Scientist: The target is a bacterial CopG family transcriptional regulator: MTTSVNTTKVYDEIIEFIAAGTTPQSVIDFKLSDAAKDRLEDLVYRAKTEGLTGSDQRELDHFLTLEHIMLLAKVKARQYISAE

The starting antibody Fv, with its heavy chain (HC) and light chain (LC) each numbered sequentially, is: VH: EVQLVQSGAEVKKPGSSVKVSCKASGGSFSDYFASWVRQAPGQGLEWMGGIIPELDVTNYAQKFQGRVTITADESTSTAYMELSSLRSEDTAVYYCARRPSTYMLFSPESWGQGTLVTVSS VL: NFMLTQPHSVSESPGKTVTISCTRSSGIDDEFNVYWYQQRPGSAPTTVIYRFGYTPSGVPDRFSGSIDSSSNSASLTISGLKTEDEADYYCQSFTIELFISVFGGGTKLTVL

The two are predicted to dock like this:
Amino acid sequence: MTTSVNTTKVYDEIIEFIAAGTTPQSVIDFKLSDAAKDRLEDLVYRAKTEGLTGSDQRELDHFLTLEHIMLLAKVKARQYISAE
Amino acid sequence: EVQLVQSGAEVKKPGSSVKVSCKASGGSFSDYFASWVRQAPGQGLEWMGGIIPELDVTNYAQKFQGRVTITADESTSTAYMELSSLRSEDTAVYYCARRPSTYMLFSPESWGQGTLVTVSS
Amino acid sequence: NFMLTQPHSVSESPGKTVTISCTRSSGIDDEFNVYWYQQRPGSAPTTVIYRFGYTPSGVPDRFSGSIDSSSNSASLTISGLKTEDEADYYCQSFTIELFISVFGGGTKLTVL
């Protein structure tokens, strides 16, 4: 997994973040890199203007699911922190 | 496209409460956050608070903390805003708005048609 | 929290270009996310610019948005002004959680 050189997906950073272990604060602070944001903006733009092909569409679909989960996780993490 | 339909106009006396409903059709609450925004006559838009229905988590603007309660019923795709201890300055049009839950995406907020609440003696 | 500042009013002639600013107060945030809304009298607001600077279906291409994070500012630009563009315009920004939100004070656009 960590040795793949052929494919970088917008959601790879989220996968690595989760796999490395988290704390509530680290979840709140998590941000995509600028490179990942740029790739996401490109996928979104093409999806809106011309549509995406199979692997790009699958990449965007997977990212949307992970982003939703991460957003909910950030909300919950703030609740854990608010006890402090 | 999700349509947001709000309950009708209300006339209330000072000190009472009002509960405004906002029904979403063509979608589910699990796909978006709901928020409430008001606009007094001649004034700008003012965010009151919001809810993430999937988690049943709310947050309110400081100005309304303690007077506003926002709830959602996912089985009917309806959000509610209740404002208590009404005063004349609470006279406003109250809007519900919906944003897709996916933070990085692109869909615009959908707005309800607005509900006029008039508080008068 | 933060505030968003807009000019109270702007005016310009038909066919010309106008720019409406939206400036975020103190505290630098790496992500300045801005939405723009148009509101005509007696109507609910409608979105004219959403995230990534895109316009919704039905909004003319002459509407565009930009963000300059280094100066905590965003702009709505309307080229080829038409009389139907006369309205109030609001910017909105939010936290990453998307349920804490701030509106600018609004800008009245007059097309003379």

Colleague: Every structure and effect we discuss is a computational prediction, not a measurement.

Scientist: The first step is LC I96W, in CDR-L3, where the isoleucine rests against target Leu71. What happens?

Colleague: Predicted affinity increases greatly, and this becomes the parent, the design that the next change is made on and compared with. The tryptophan also meets Leu71, and its broad ring probably covers that hydrophobic surface more fully.

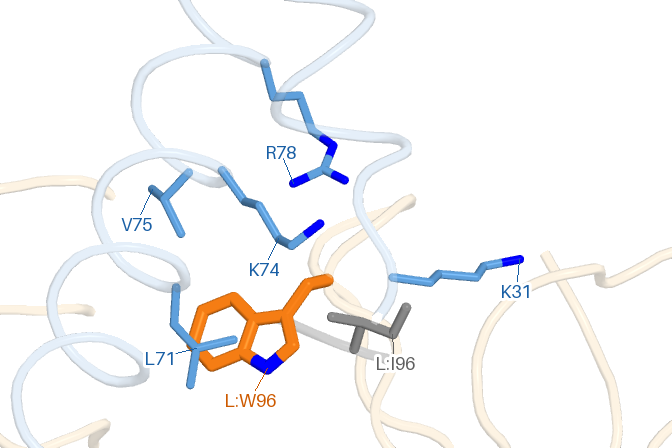
LC I96W near target Leu71 and Val75, with the old side chain gray, the new one orange and target residues blue. In every panel, a dashed line is a polar contact in that particular model; a bond that most other predictions lack is treated as absent in the text.

Scientist: In CDR-H3, HC Tyr103 lies against target Leu64 and His68. What about HC Y103V?

Colleague: It is predicted to bind better and becomes the parent. Valine keeps the Leu64 contact, while HC Tyr32 gains contacts with target His68 and Leu71 and a hydrogen bond to the His68 backbone. The smaller side chain may make room for Tyr32.

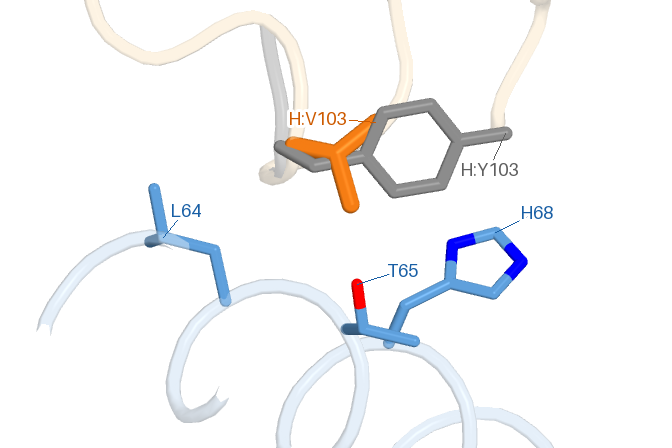
HC Y103V beside target Leu64, Thr65 and His68.

Scientist: And if that valine on target Leu64 becomes asparagine, HC V103N?

Colleague: That comes out far behind, so valine stays. Asparagine finds no stable contact, and HC Tyr32 loses its hydrogen bond and its packing with target Leu71 and Leu72. Though similar to valine in size, a polar amide is presumably a poor partner for leucine.

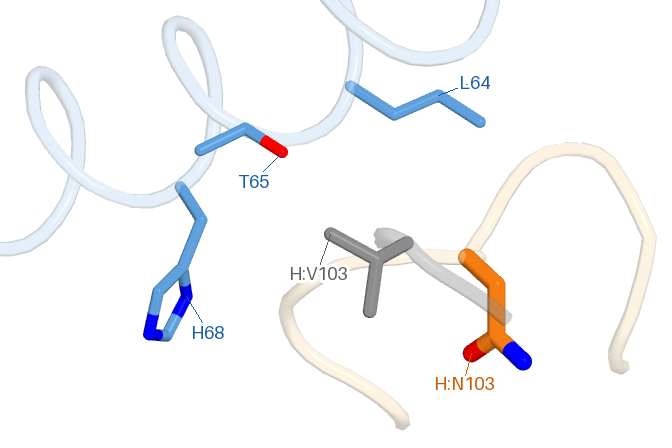
HC V103N with target Leu64, Thr65 and His68.

Scientist: LC Arg51, in CDR-L2, forms a salt bridge with target Glu67. How does LC R51K fare?

Colleague: It is predicted to weaken binding and is dropped. Lysine keeps the charge but loses the bridge, which suggests that arginine's longer reach and forked tip matter here.

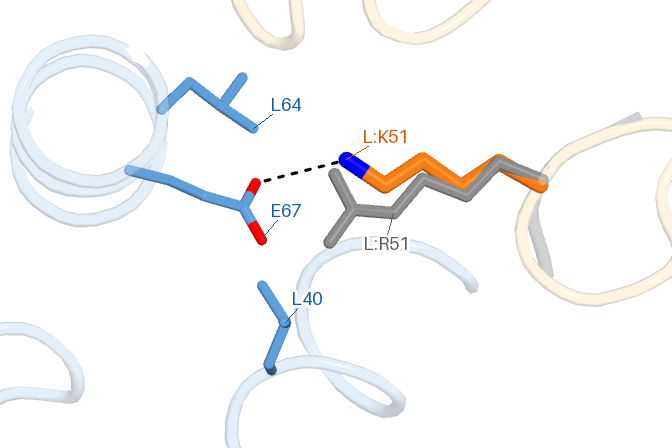
LC R51K near target Leu40, Leu64 and Glu67.

Scientist: Next is HC L55Y in CDR-H2, where the leucine nestles against target Leu72, Val75 and Lys76.

Colleague: Predicted affinity decreases sharply, so leucine remains. Tyrosine holds only Leu72, and HC Tyr32 lets go of target His68 and Leu71. A long, flat ring probably fits this stretch of helix less well than a branched side chain.

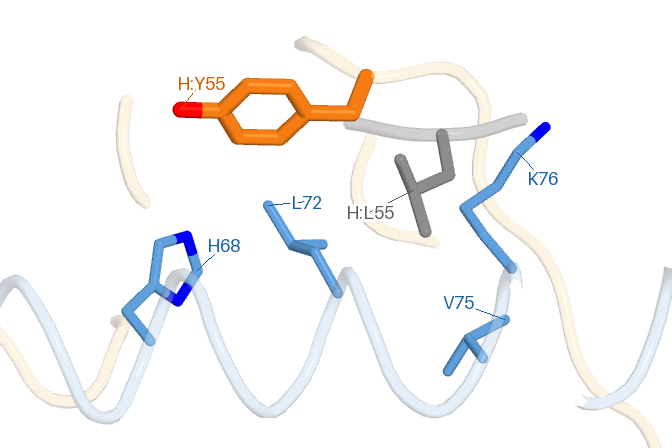
HC L55Y beside target Leu72, Val75 and Lys76.

Scientist: What about LC T55R with LC W96I? The CDR-L2 threonine only grazes target Lys48, while the tryptophan in this parent covers target Leu71 and Val75.

Colleague: The pair is predicted to bind much worse, and neither change is kept. Neither new residue makes a lasting contact. Losing the tryptophan is a plausible cause, given the first step, but the arginine's share can't be separated.

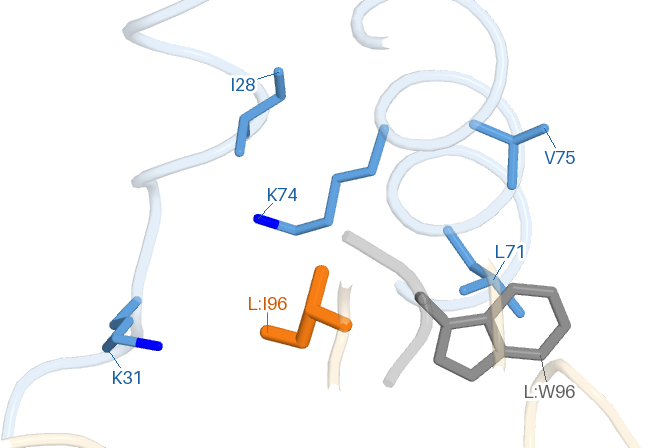
LC W96I near target Leu71, Lys74 and Val75.

Scientist: HC Ser101, in CDR-H3, hydrogen-bonds to target His68, and LC Glu31, in CDR-L1, has a salt bridge to target Lys37. What do HC S101Q and LC E31H do together?

Colleague: They come out far behind and are discarded. The antibody shifts on the target. Glutamine still meets His68, now with a backbone hydrogen bond, but the new histidine only brushes Lys37. The lost charge pair, the extra bulk at HC 101, or both could be responsible.

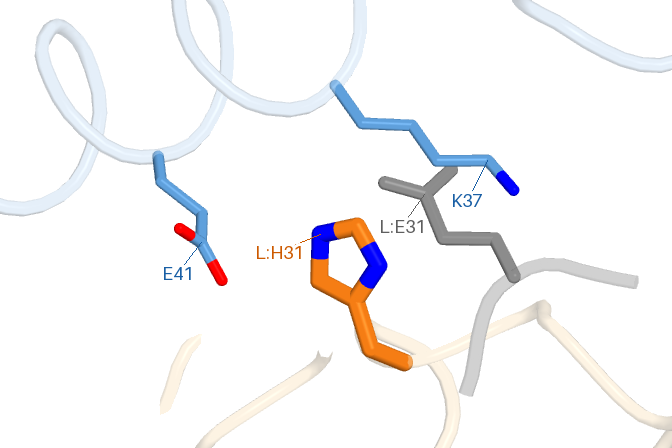
LC E31H near target Lys37 and Glu41, with the old binder laid onto the new pose.

Scientist: Now HC Y32R with HC L55Y. The CDR-H1 tyrosine touches target His68, Leu71 and Leu72, and the leucine touches target Leu72, Val75 and Lys76.

Colleague: This is predicted to weaken binding greatly, so the parent stands. Arginine has no stable partner, and the new tyrosine reaches only Leu72. The pose moves, with HC Ile52 leaving target Val75 and HC Glu54 leaving target His68 and Leu72. Together the changes seem to unseat CDR-H2.

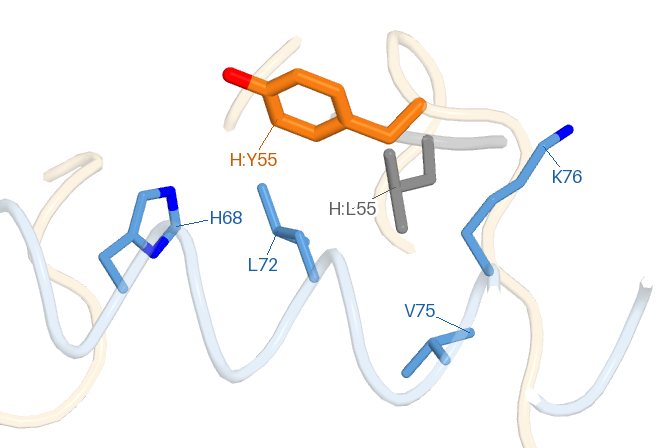
HC L55Y with target His68, Leu72, Val75 and Lys76.

Scientist: LC E31D and LC R51M alter the residues that form salt bridges to target Lys37 and Glu67, respectively. What is the result?

Colleague: Predicted affinity decreases steeply, and the pair is set aside. Aspartate bridges both Lys31 and Lys37 of the target, whereas uncharged methionine makes no persistent contact. The lost Glu67 bridge is the likelier cause, as with LC R51K, though this step doesn't isolate it.

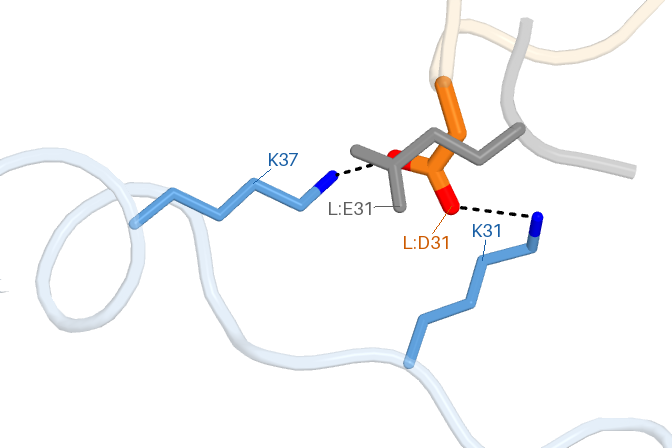
LC E31D with target Lys31 and Lys37.

Scientist: How about HC V57S with LC Y54L? The CDR-H2 valine touches target Val75 and Gln79, and the CDR-L2 tyrosine touches target Val44 and Lys48.

Colleague: That comes out ahead in the prediction, and both changes enter the parent. Serine hydrogen-bonds to Gln79, and leucine keeps the tyrosine's partners. HC Thr102 gains a hydrogen bond to the backbone of target Leu64, and HC Val103 reaches target Thr65, although some contacts go, including HC Tyr32's hydrogen bond. CDR-H3 may sit better, but this step alone can't credit either change.

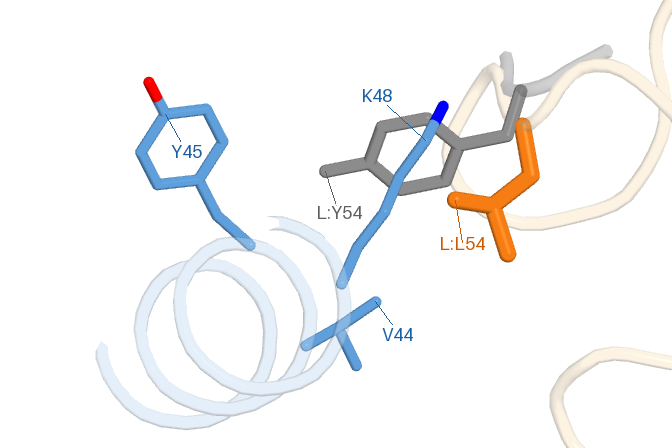
LC Y54L beside target Val44, Tyr45 and Lys48.

Scientist: What does HC S101L do, replacing the serine that hydrogen-bonds to target His68?

Colleague: It is predicted to bind much worse, so serine stays. Leucine touches His68, but its side chain can't hydrogen-bond, and HC Val103 loses target Thr65. The site appears to suit a small polar residue, which also fits the earlier pair containing glutamine.

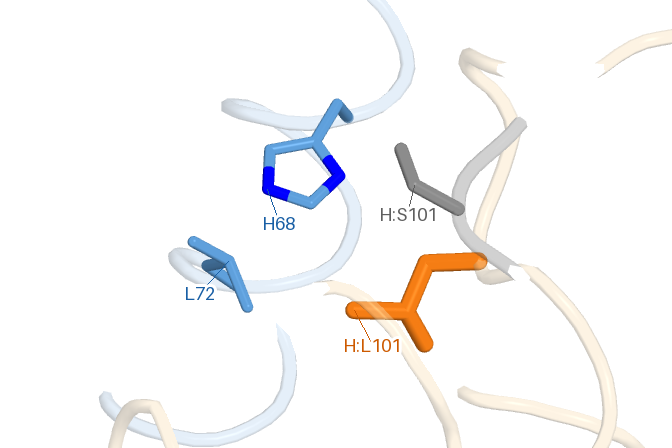
HC S101L near target His68 and Leu72.

Scientist: And LC E31D alone? The glutamate lies along target Lys37 and pairs with its charge.

Colleague: Predicted affinity is essentially unchanged, and the parent keeps glutamate. Aspartate preserves the salt bridge, so charge seems to matter more than length. That points further toward LC R51M as the liability in the earlier pair, although the parent differs.

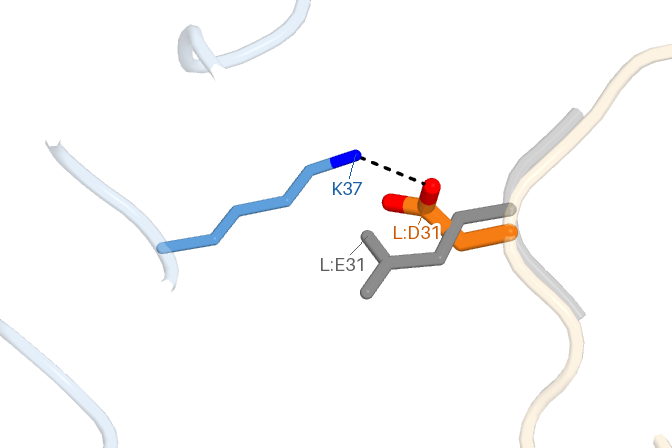
LC E31D beside target Lys37.

Scientist: Next are HC T102R and HC L105W, both in CDR-H3. The threonine bonds to the backbone of target Leu64 and touches target Glu67, while the leucine spans target Val44 and Leu64.

Colleague: They come out far behind, and neither is carried forward. Arginine lies against target His68 without the backbone bond, and tryptophan trades Val44 for Glu67. HC Phe106 also moves from target Lys48 to Leu60 and Leu64. The combined bulk probably rearranges a closely fitted loop.

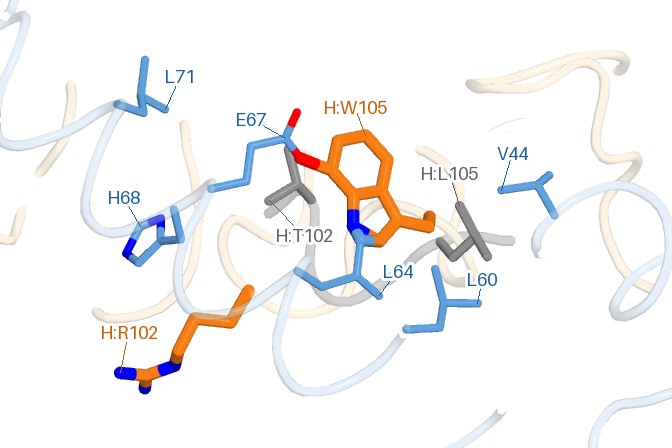
HC T102R and HC L105W among target Val44, Leu64, Glu67 and His68.

Scientist: LC Phe52, in CDR-L2, sits on target Leu40 and Val44. What follows from LC F52N?

Colleague: A large decrease in predicted affinity, so phenylalanine is retained. Asparagine doesn't settle against the target, presumably because a small amide can't replace a ring on that nonpolar patch.

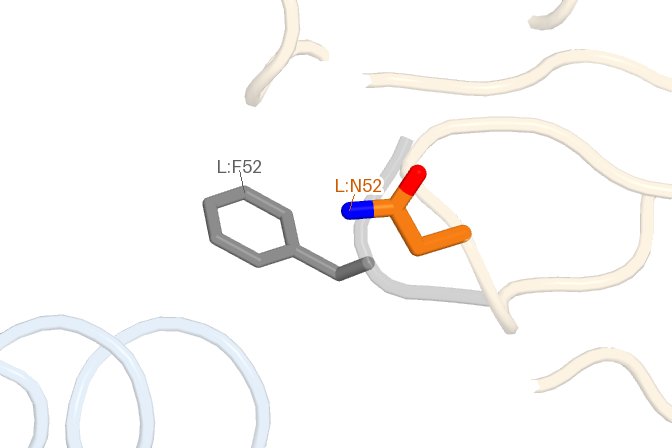
LC F52N, with the old binder laid onto the new pose and no target residue close enough to draw.

Scientist: Suppose HC L55Y comes with HC T102H. The leucine contacts target Leu72, Val75 and Lys76, and the threonine contacts target Glu67 and the Leu64 backbone.

Colleague: That is predicted to bind worse and isn't kept. Histidine hydrogen-bonds to Glu67 in place of Leu64, and tyrosine misses Lys76. HC Glu54 and HC Ser57 lose their hydrogen bonds to target His68 and Gln79. Tyrosine may again disturb CDR-H2, while the histidine's own effect is unresolved.

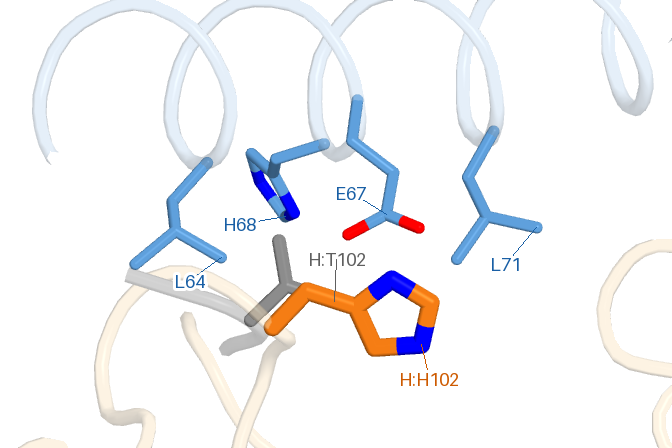
HC T102H near target Leu64, Glu67, His68 and Leu71.

Scientist: What about HC F106V with LC E97Y? The CDR-H3 phenylalanine leans on target Ala47 and Lys48, and the CDR-L3 glutamate has a backbone hydrogen bond with target Arg78.

Colleague: Together they are predicted to weaken binding greatly, and both are dropped. Valine scarcely reaches Lys48, and tyrosine meets target Ile28 but lacks the Arg78 bond. Either the reduced packing or the lost polar contact could account for it.

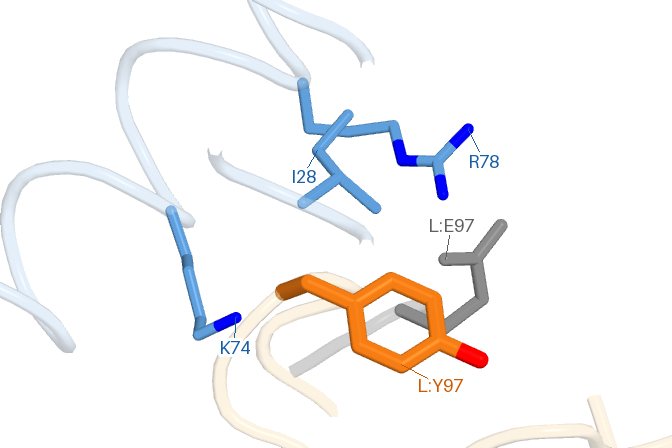
LC E97Y near target Ile28, Lys74 and Arg78, with the old binder laid onto the new pose.

Scientist: LC L54Y puts tyrosine back where leucine touches target Val44 and Lys48. How does it compare?

Colleague: It comes out far behind in the prediction, so leucine stays. This shows that the leucine matters in its own right, at least alongside HC Ser57. Tyrosine touches the same residues, so its own contacts don't explain the gap. HC Val103 does lose target Thr65, hinting at an indirect effect on CDR-H3.

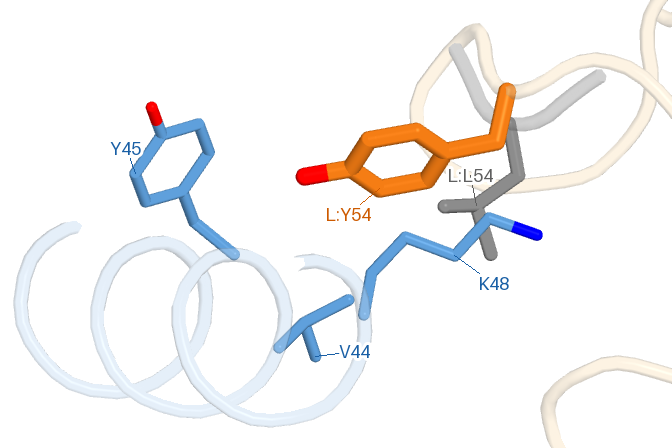
LC L54Y with target Val44, Tyr45 and Lys48.

Scientist: Which design is best overall?

Colleague: The one carrying HC V57S, HC Y103V, LC Y54L and LC I96W. It is predicted to bind far better than the start, and its interface is modelled with confidence. Its sequence is: VH: EVQLVQSGAEVKKPGSSVKVSCKASGGSFSDYFASWVRQAPGQGLEWMGGIIPELDSTNYAQKFQGRVTITADESTSTAYMELSSLRSEDTAVYYCARRPSTVMLFSPESWGQGTLVTVSS VL: NFMLTQPHSVSESPGKTVTISCTRSSGIDDEFNVYWYQQRPGSAPTTVIYRFGLTPSGVPDRFSGSIDSSSNSASLTISGLKTEDEADYYCQSFTWELFISVFGGGTKLTVL

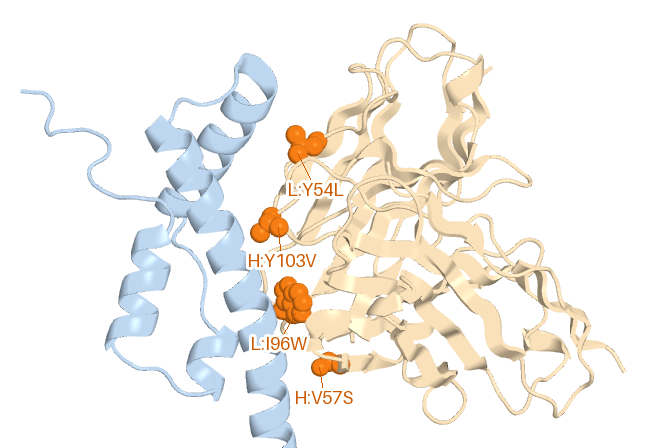
The whole final complex, with the target pale blue, the binder pale orange and side chains that differ from the start as orange spheres.

Scientist: So what does this target want from a binder?

Colleague: The predictions favor hydrophobic side chains sized to each patch on its helices. Aromatic rings suit LC 96, with tryptophan over target Leu71 and Val75, and LC 52, with phenylalanine over target Leu40 and Val44. Branched aliphatic residues suit HC 55, with leucine on target Leu72 and Val75, LC 54, with leucine on target Val44 and Lys48, and HC 103, with valine on target Leu64.

Around that packing, they favor LC Arg51 for target Glu67, the small hydroxyl of HC Ser101 for target His68, and either acidic residue at LC 31 for target Lys37. HC Tyr32, Thr102, Leu105 and Phe106 and LC Glu97 also look worth keeping, though that evidence comes only from paired changes.

They disfavor tyrosine at those aliphatic positions, asparagine against the hydrophobic patches, extra bulk in the middle of CDR-H3, and giving up the salt bridge to target Glu67, even for a residue of the same charge.